Mutating a minibinder against a Corynebacterium YCII-related protein

The starting design is a 94-residue minibinder that rests its second and third helices, with adjoining loops, on a helical surface of its target, a YCII-related domain-containing protein from an unclassified Corynebacterium. Every structure and outcome here is computed, and none is measured.

Target sequence: MKTFLITYMYDTESSTIDQLRPPHRVFLAQLKEEGKLVGSGRLVEGTGAGNAIIILQLSENSTIADVENLLEDDPFCNHNAIDGRTIQVWDPTLKIWD

Starting binder: GRFESDALELAEILIEKLKGQPFFKPPQAKYLRNQMKKRSRAVRSLDDLIETFFDVVEDFIRIAFDDVESDDARLVRRAGREAVAEFLERRARR

Co-folded model of the target and the binder:
Amino acid sequence: MKTFLITYMYDTESSTIDQLRPPHRVFLAQLKEEGKLVGSGRLVEGTGAGNAIIILQLSENSTIADVENLLEDDPFCNHNAIDGRTIQVWDPTLKIWD
Amino acid sequence: GRFESDALELAEILIEKLKGQPFFKPPQAKYLRNQMKKRSRAVRSLDDLIETFFDVVEDFIRIAFDDVESDDARLVRRAGREAVAEFLERRARR
């Protein structure tokens, strides 16, 4: 399995983000049902950039382009509600999940 | 199973009642269909189907909304009750 770390950046006061959060959450719940989501959530405080993290676990032959295509089904993305996103392949050497 | 067609009908009735709400987009329709189809495999009676449907509605609400007692959450619950009423009405006319 290949693991991806996605970070979203958006205006935390955006009414568009607030309106789209329910369908965004259900999109992630479907990824969880498909066994693709390790976890996701808001970054509520800290010294770095970013407002939310999504961690995906996909097949070993998956690419960053595959993740970009998958995320186009996220209402945050296909309604142009986020200011930016980053996608990184992550090697979780120590983890508590299988 | 035996109740898959009925489960999908309930999902479609609920989806139709929720179309047009600002919070309701294609991922939610997909979720409702998928969950009803998946859970219908264990359904053994009409009463069991209706109970399963309301479980799906409550799970949808908990996933979608921070406040499960919000006006939008209440609207979804009401739509769920109306969907069952319509489903049973259609069934009685068959």
């Amino acid at each position: 399995m290949k693991t991806f770390l996605i970070t979203y950046m958006y205006d935390t006061e955006s009414s568009t983000i607030d309106q789209l959060r329910p369908p965004h959450r259900v999109f992630l719940a479907q990824l969880k049902e498909e066994g693709k989501l390790v976890g996701s959530g808001r970054l509520v405080e800290g010294t770095g950039a970013g407002n939310a993290i999504i961690i995906l676990q996909l097949s070993e032959n998956s690419t960053i382009a595959d993740v970009e295509n998958l995320l186009e089904d996220d209402p945050f993305c296909n309604h142009n509600a986020i200011d930016g996103r980053t996608i990184q392949v992550w090697d979780p050497t120590l983890k508590i999940w299988d | 199973g035996r109740f898959e067609s009925d489960a999908l009908e309930l999902a479609e009735i609920l989806i139709e009642k929720l179309k047009g709400q600002p919070f309701f987009k294609p991922p939610q329709a997909k979720y409702l269909r998928n969950q009803m189809k998946k859970r219908s495999r264990a359904v053994r009676s009409l009463d069991d189907l209706i109970e399963t449907f309301f479980d799906v509605v409550e799970d949808f609400i908990r996933i979608a909304f921070d406040d499960v007692e919000s006006d939008d959450a209440r609207l979804v619950r009401r739509a769920g009750r109306e969907a069952v009423a319509e489903f049973l009405e259609r069934r009685a006319r068959r």

Binder residues Phe23, Ala64 and Phe65 gather around target Pro22, while binder Lys25 and Gln28 meet target Pro23. Target Val26 is surrounded by binder Gln28, Tyr31, Phe60 and Ile63, and binder Pro27 lies against target Phe27 and Pro75. Salt bridges join binder Lys38 to target Glu33 and binder Asp66 to target Arg25. Each step mutates the best design so far, called the parent, and is compared with it.

For step 1, p.Ile63Glu/p.Ala64Phe, the predicted binding verdict is strongly unfavorable. In the parent's third helix, Ile63 covers target Arg25, Val26 and Ala29, and Ala64 touches target Pro22. The variant has no reliable placement on the target. Burying a charge or crowding the proline could each be responsible.

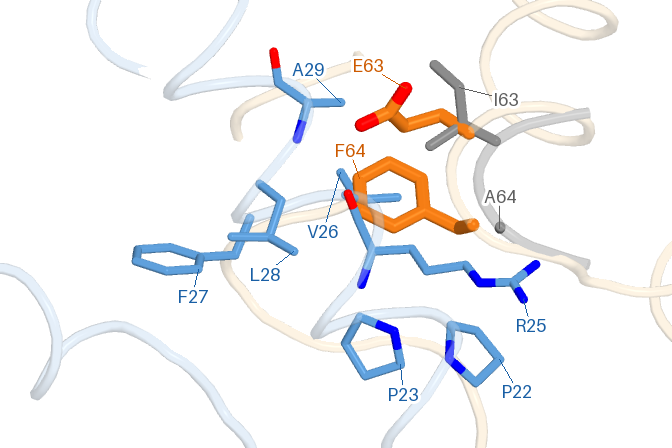
The p.Ile63Glu/p.Ala64Phe sites near target Pro22, Arg25, Val26 and Ala29, with old side chains gray, new ones orange and target residues blue. Here and below, any dashes link polar atoms that lie close in one sampled model; the discussion ignores those that don't recur across predictions.

Step 2 makes p.Phe60Tyr, and the computed binding outlook is positive. Either ring, projecting from the third helix, lies against target Val26. The added hydroxyl finds no new target partner, so the contacts leave the gain unexplained. This variant becomes the parent.

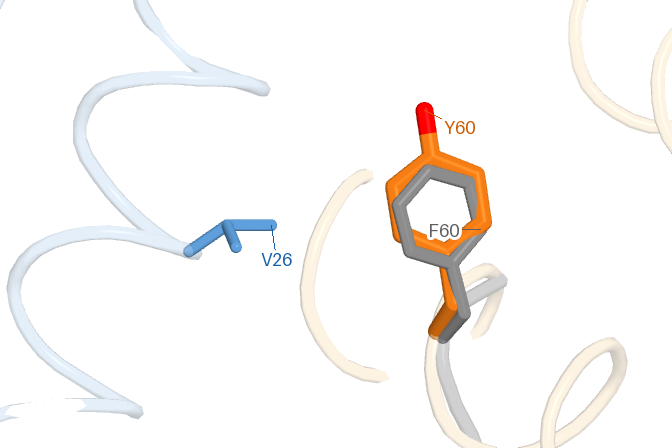
The p.Phe60Tyr mutation beside target Val26.

With p.Phe23Tyr/p.Phe65Val present in step 3, the binder's hold is expected to loosen greatly. Both loop phenylalanines contact target Pro22 in the parent, whereas the variant cannot be positioned with confidence. Aromatic faces stack well on proline, so losing one ring or adding a hydroxyl to the other may spoil the fit.

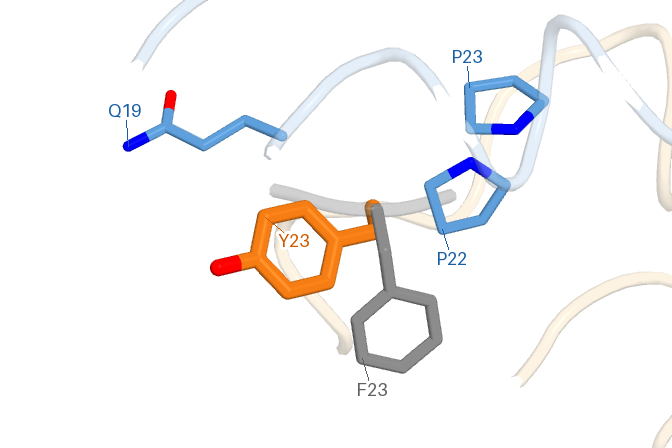
The p.Phe23Tyr mutation with target Gln19, Pro22 and Pro23.

Step 4 puts p.Pro27Arg/p.Ala64His on the binder, and predicted affinity falls far below the parent's. Pro27, in the second helix, had met target Phe27 and Pro75, and Ala64 had met target Pro22. No dependable complex emerges, perhaps because larger, polar side chains fit poorly against these nonpolar rings.

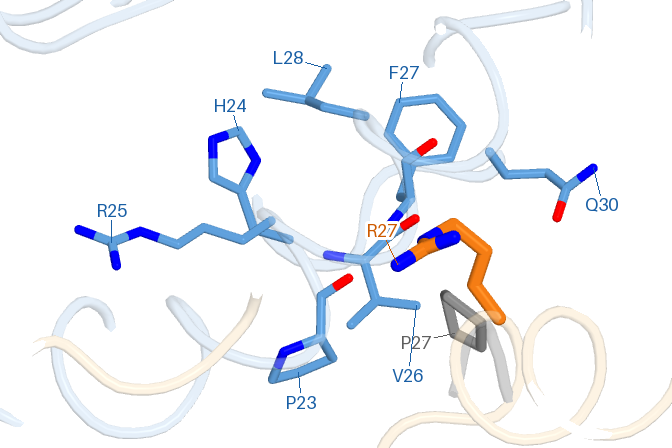
The p.Pro27Arg mutation near target Pro23, Phe27 and Gln30.

For step 5, p.Tyr31Phe/p.Asn34Phe, the modelled binding verdict is favorable. On the second helix, Phe31 keeps the contact with target Val26 and adds Ala29. Binder position 34 trades a hydrogen bond to target Gln30 for packing against Gln30 and Glu33. Binder Lys30 also gains a salt bridge to target Glu34, and binder Gln35 a hydrogen bond to target Glu33, while binder Asp66 loses a salt bridge to target Arg42. Broader packing plausibly helps, though neither mutation can be credited alone. Both are carried forward.

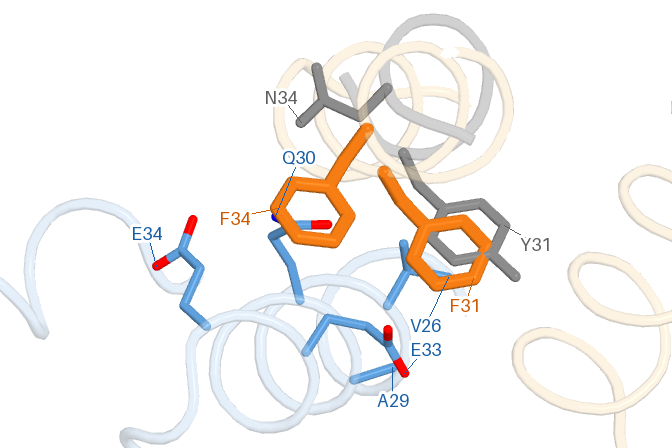
The p.Tyr31Phe/p.Asn34Phe sites with target Val26, Ala29, Gln30 and Glu33.

Step 6 makes p.Lys30Asp/p.Asp66Gly, and the predicted binding outlook is strongly negative. The parent pairs its helical Lys30 with target Glu34 and its loop Asp66 with target Arg25. The variant lacks a convincing bound arrangement, possibly because aspartate repels the glutamate and glycine offers the arginine no charge.

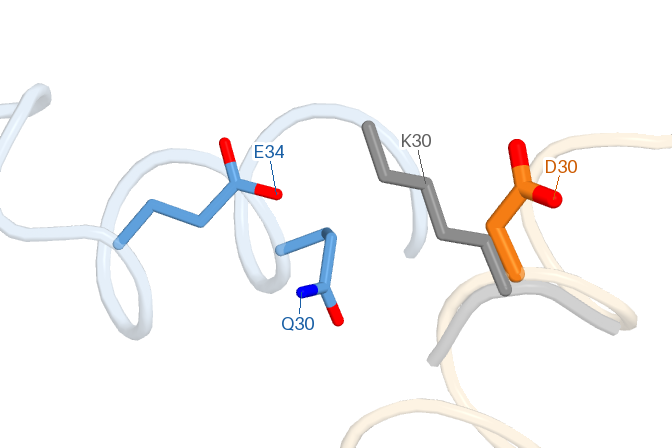
The p.Lys30Asp mutation beside target Gln30 and Glu34.

With p.Phe54Leu present in step 7, the binder's hold is expected to stay about the same. Neither side chain at this third-helix position touches the target consistently, which fits the neutral result. The parent keeps Phe54.

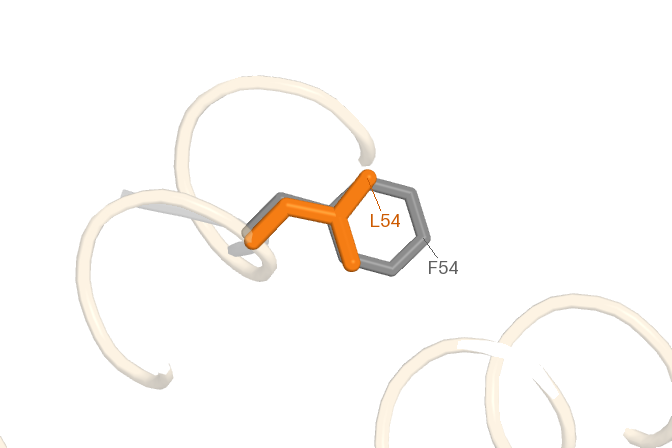
The p.Phe54Leu mutation, with no target residue near enough to draw.

Step 8 puts p.Lys30Tyr/p.Ala64Val on the binder, and computed affinity drops sharply from the parent's. Tyrosine cannot reproduce the lysine's salt bridge to target Glu34, and valine adds branched bulk where alanine met target Pro22. Either could explain why the variant's placement is uncertain.

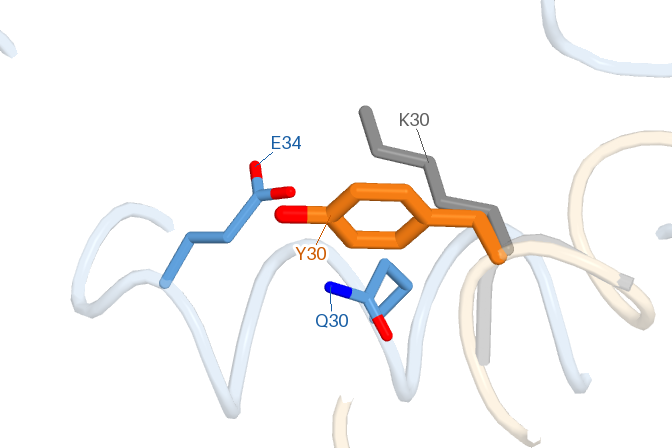
The p.Lys30Tyr mutation with target Gln30 and Glu34.

For step 9, p.Phe31Gly/p.Gln35Lys, the predicted binding verdict is strongly unfavorable. Glycine removes the ring covering target Val26 and Ala29 and may destabilize the second helix. Lysine replaces the glutamine that hydrogen-bonds to target Glu33. Although its charge might suit that partner, no trustworthy complex is available to show this.

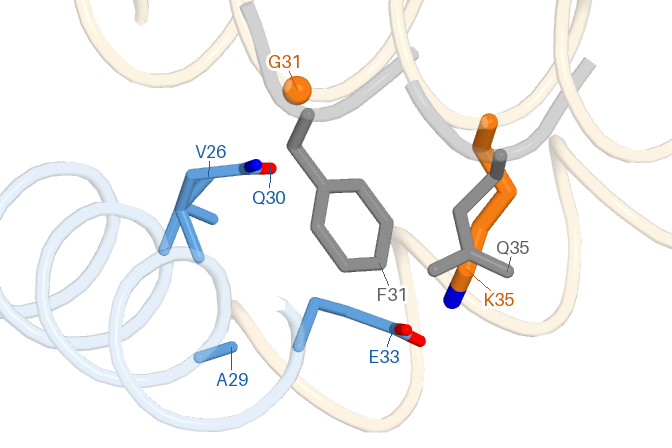
The p.Phe31Gly/p.Gln35Lys sites near target Val26, Ala29 and Glu33.

Step 10 makes p.Ala64Glu, and the modelled binding outlook is strongly negative. Replacing the methyl group against target Pro22 is enough by itself to leave the binder without a well-defined placement. The site probably has little tolerance for bulk or charge, and limited room would also fit the earlier phenylalanine, histidine and valine variants.

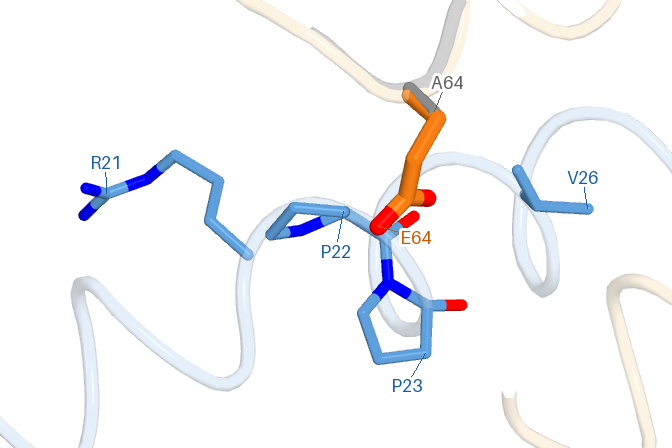
The p.Ala64Glu mutation near target Arg21, Pro22 and Val26.

With p.Pro27Ile present in step 11, the binder's hold is predicted to loosen. Isoleucine retains the contacts with target Phe27 and Pro75 and adds Pro23 and Gln30, so lost packing does not explain the decline. Proline's rigid ring may help shape this part of the second helix.

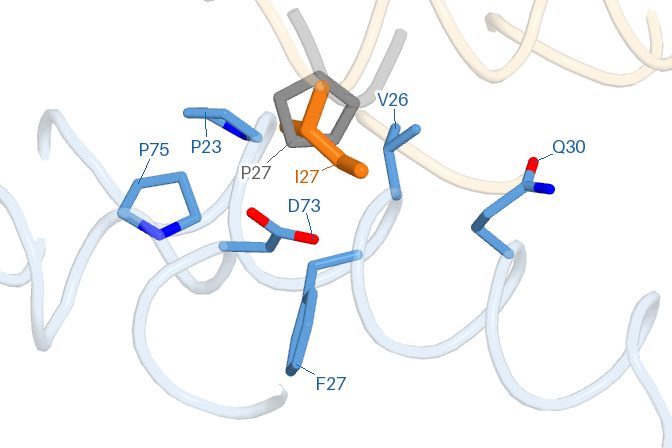
The p.Pro27Ile mutation with target Pro23, Phe27, Gln30 and Pro75.

Step 12 puts p.Pro27Val/p.Gln35Asp on the binder, and expected affinity is far lower than the parent's. The proline facing target Phe27 and Pro75 is again removed, and an acid replaces the hydrogen-bond partner of target Glu33. Altered backbone shape or charge repulsion could account for the absence of a reliable complex.

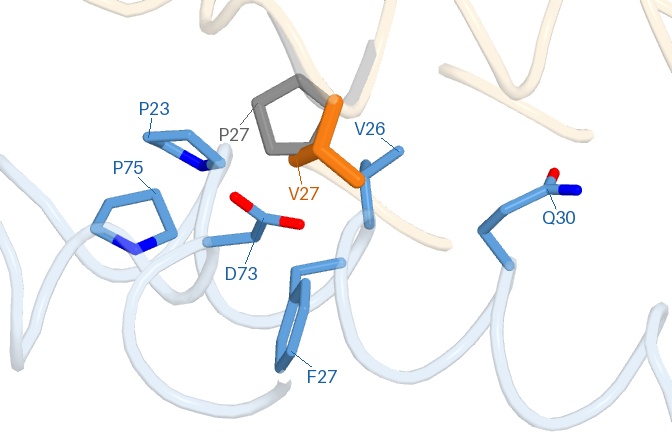
The p.Pro27Val mutation beside target Phe27 and Pro75.

For step 13, p.Gln35Ile/p.Ala64Arg, the computed binding verdict is strongly unfavorable. The isoleucine side chain cannot hydrogen-bond to target Glu33, and arginine probably crowds target Pro22. The variant's position is too uncertain to assign new contacts, and the parent remains the design from step 5.

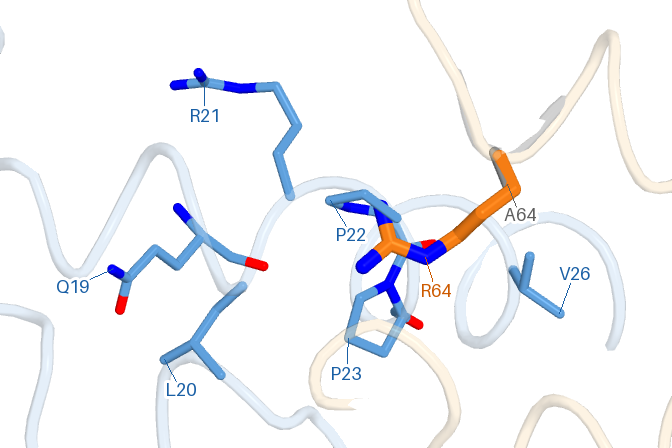
The p.Ala64Arg mutation near target Gln19, Arg21 and Pro22.

Step 14 makes p.Lys25Gln/p.Gln28Ser, and the predicted binding outlook is strongly positive. Binder loop position 25 keeps its contact with target Pro23 but shifts from His79 to Pro75. On the second helix, Ser28 only grazes target Pro23 and Val26, against which glutamine had packed. Removing a charge or relieving crowding may let the binder settle better, but the contacts alone do not explain so large a gain. The pair enters the parent together.

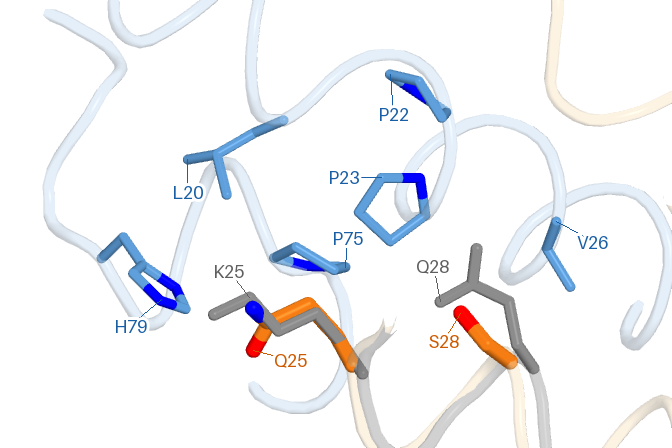
The p.Lys25Gln/p.Gln28Ser sites with target Pro23, Val26, Pro75 and His79.

With p.Phe31Tyr present in step 15, the modelled hold on the target is essentially unchanged. The restored tyrosine contacts target Val26 but no longer Ala29. Either ring therefore seems adequate in this background, hinting that binder Phe34 mattered more in step 5. The parent keeps Phe31.

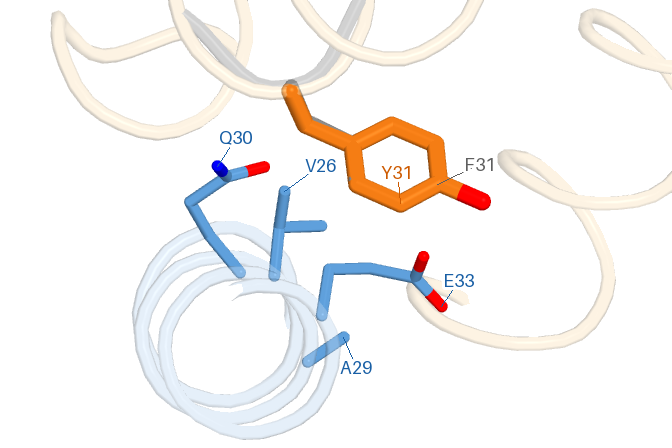
The p.Phe31Tyr mutation beside target Val26 and Ala29.

Step 16 puts p.Pro22Met/p.Phe65Gln on the binder, and predicted affinity roughly matches the parent's. The binder's loop Pro22 only brushes target Gln19 and Pro23, whereas methionine packs against target Gln19 and Leu20. Binder Gln65 gives up the ring's packing on target Pro22 for light contact with Pro22 and Arg25. A gain and a loss may cancel, or both may be small. Neither mutation is retained.

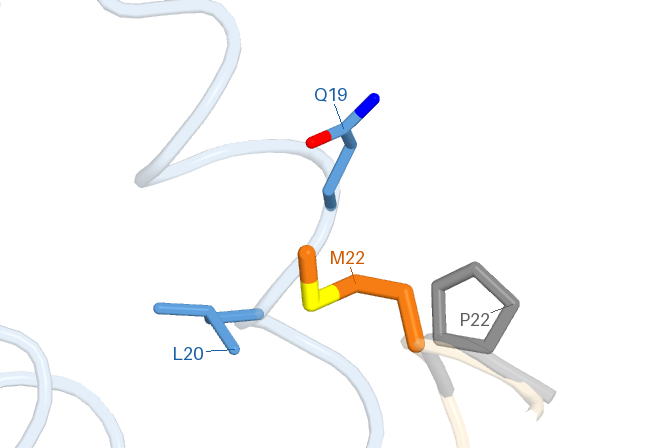
The p.Pro22Met mutation with target Gln19 and Leu20.

The best design overall comes from step 14. It carries p.Lys25Gln/p.Gln28Ser/p.Tyr31Phe/p.Asn34Phe/p.Phe60Tyr, has a confidently modelled interface, and is predicted to bind far better than the starting design.

Final binder: GRFESDALELAEILIEKLKGQPFFQPPSAKFLRFQMKKRSRAVRSLDDLIETFFDVVEDYIRIAFDDVESDDARLVRRAGREAVAEFLERRARR

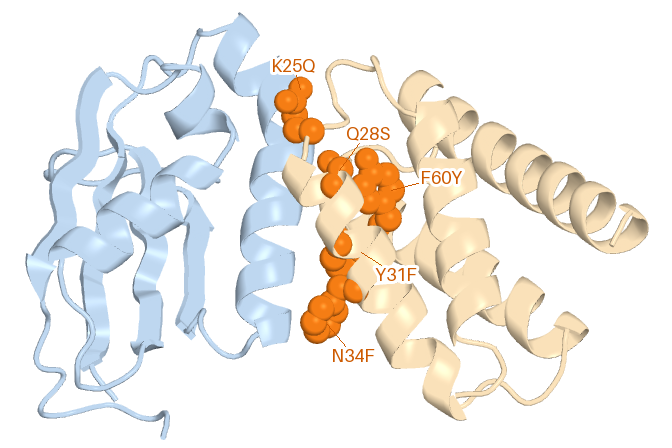
The whole final complex, with the target pale blue, the binder pale orange and side chains that differ from the start as orange spheres.

Against this target, the predictions favor close, largely nonpolar packing over its Pro22, Val26 and Ala29. The binder supplies this through Phe23, Ile63, either phenylalanine or tyrosine at 31, tyrosine in preference to phenylalanine at 60, and a small alanine at 64. Binder Pro27 is favored against target Phe27 and Pro75, and binder Phe34 extends the packing to target Gln30 and Glu33. Binder Gln25 and Ser28 are favored as a pair, while Phe65 appears replaceable by glutamine, at least alongside Met22.

Around this core, the predictions favor keeping complementary polar partners: binder Lys30 for target Glu34, binder Gln35 and Lys38 for target Glu33, and binder Asp66 for target Arg25, although none is tested alone. The clearest changes to avoid in the binder are enlarging or charging Ala64 and replacing Pro27. Paired mutations also caution against stripping the ring from position 31 or placing acids at 30, 35 and 63.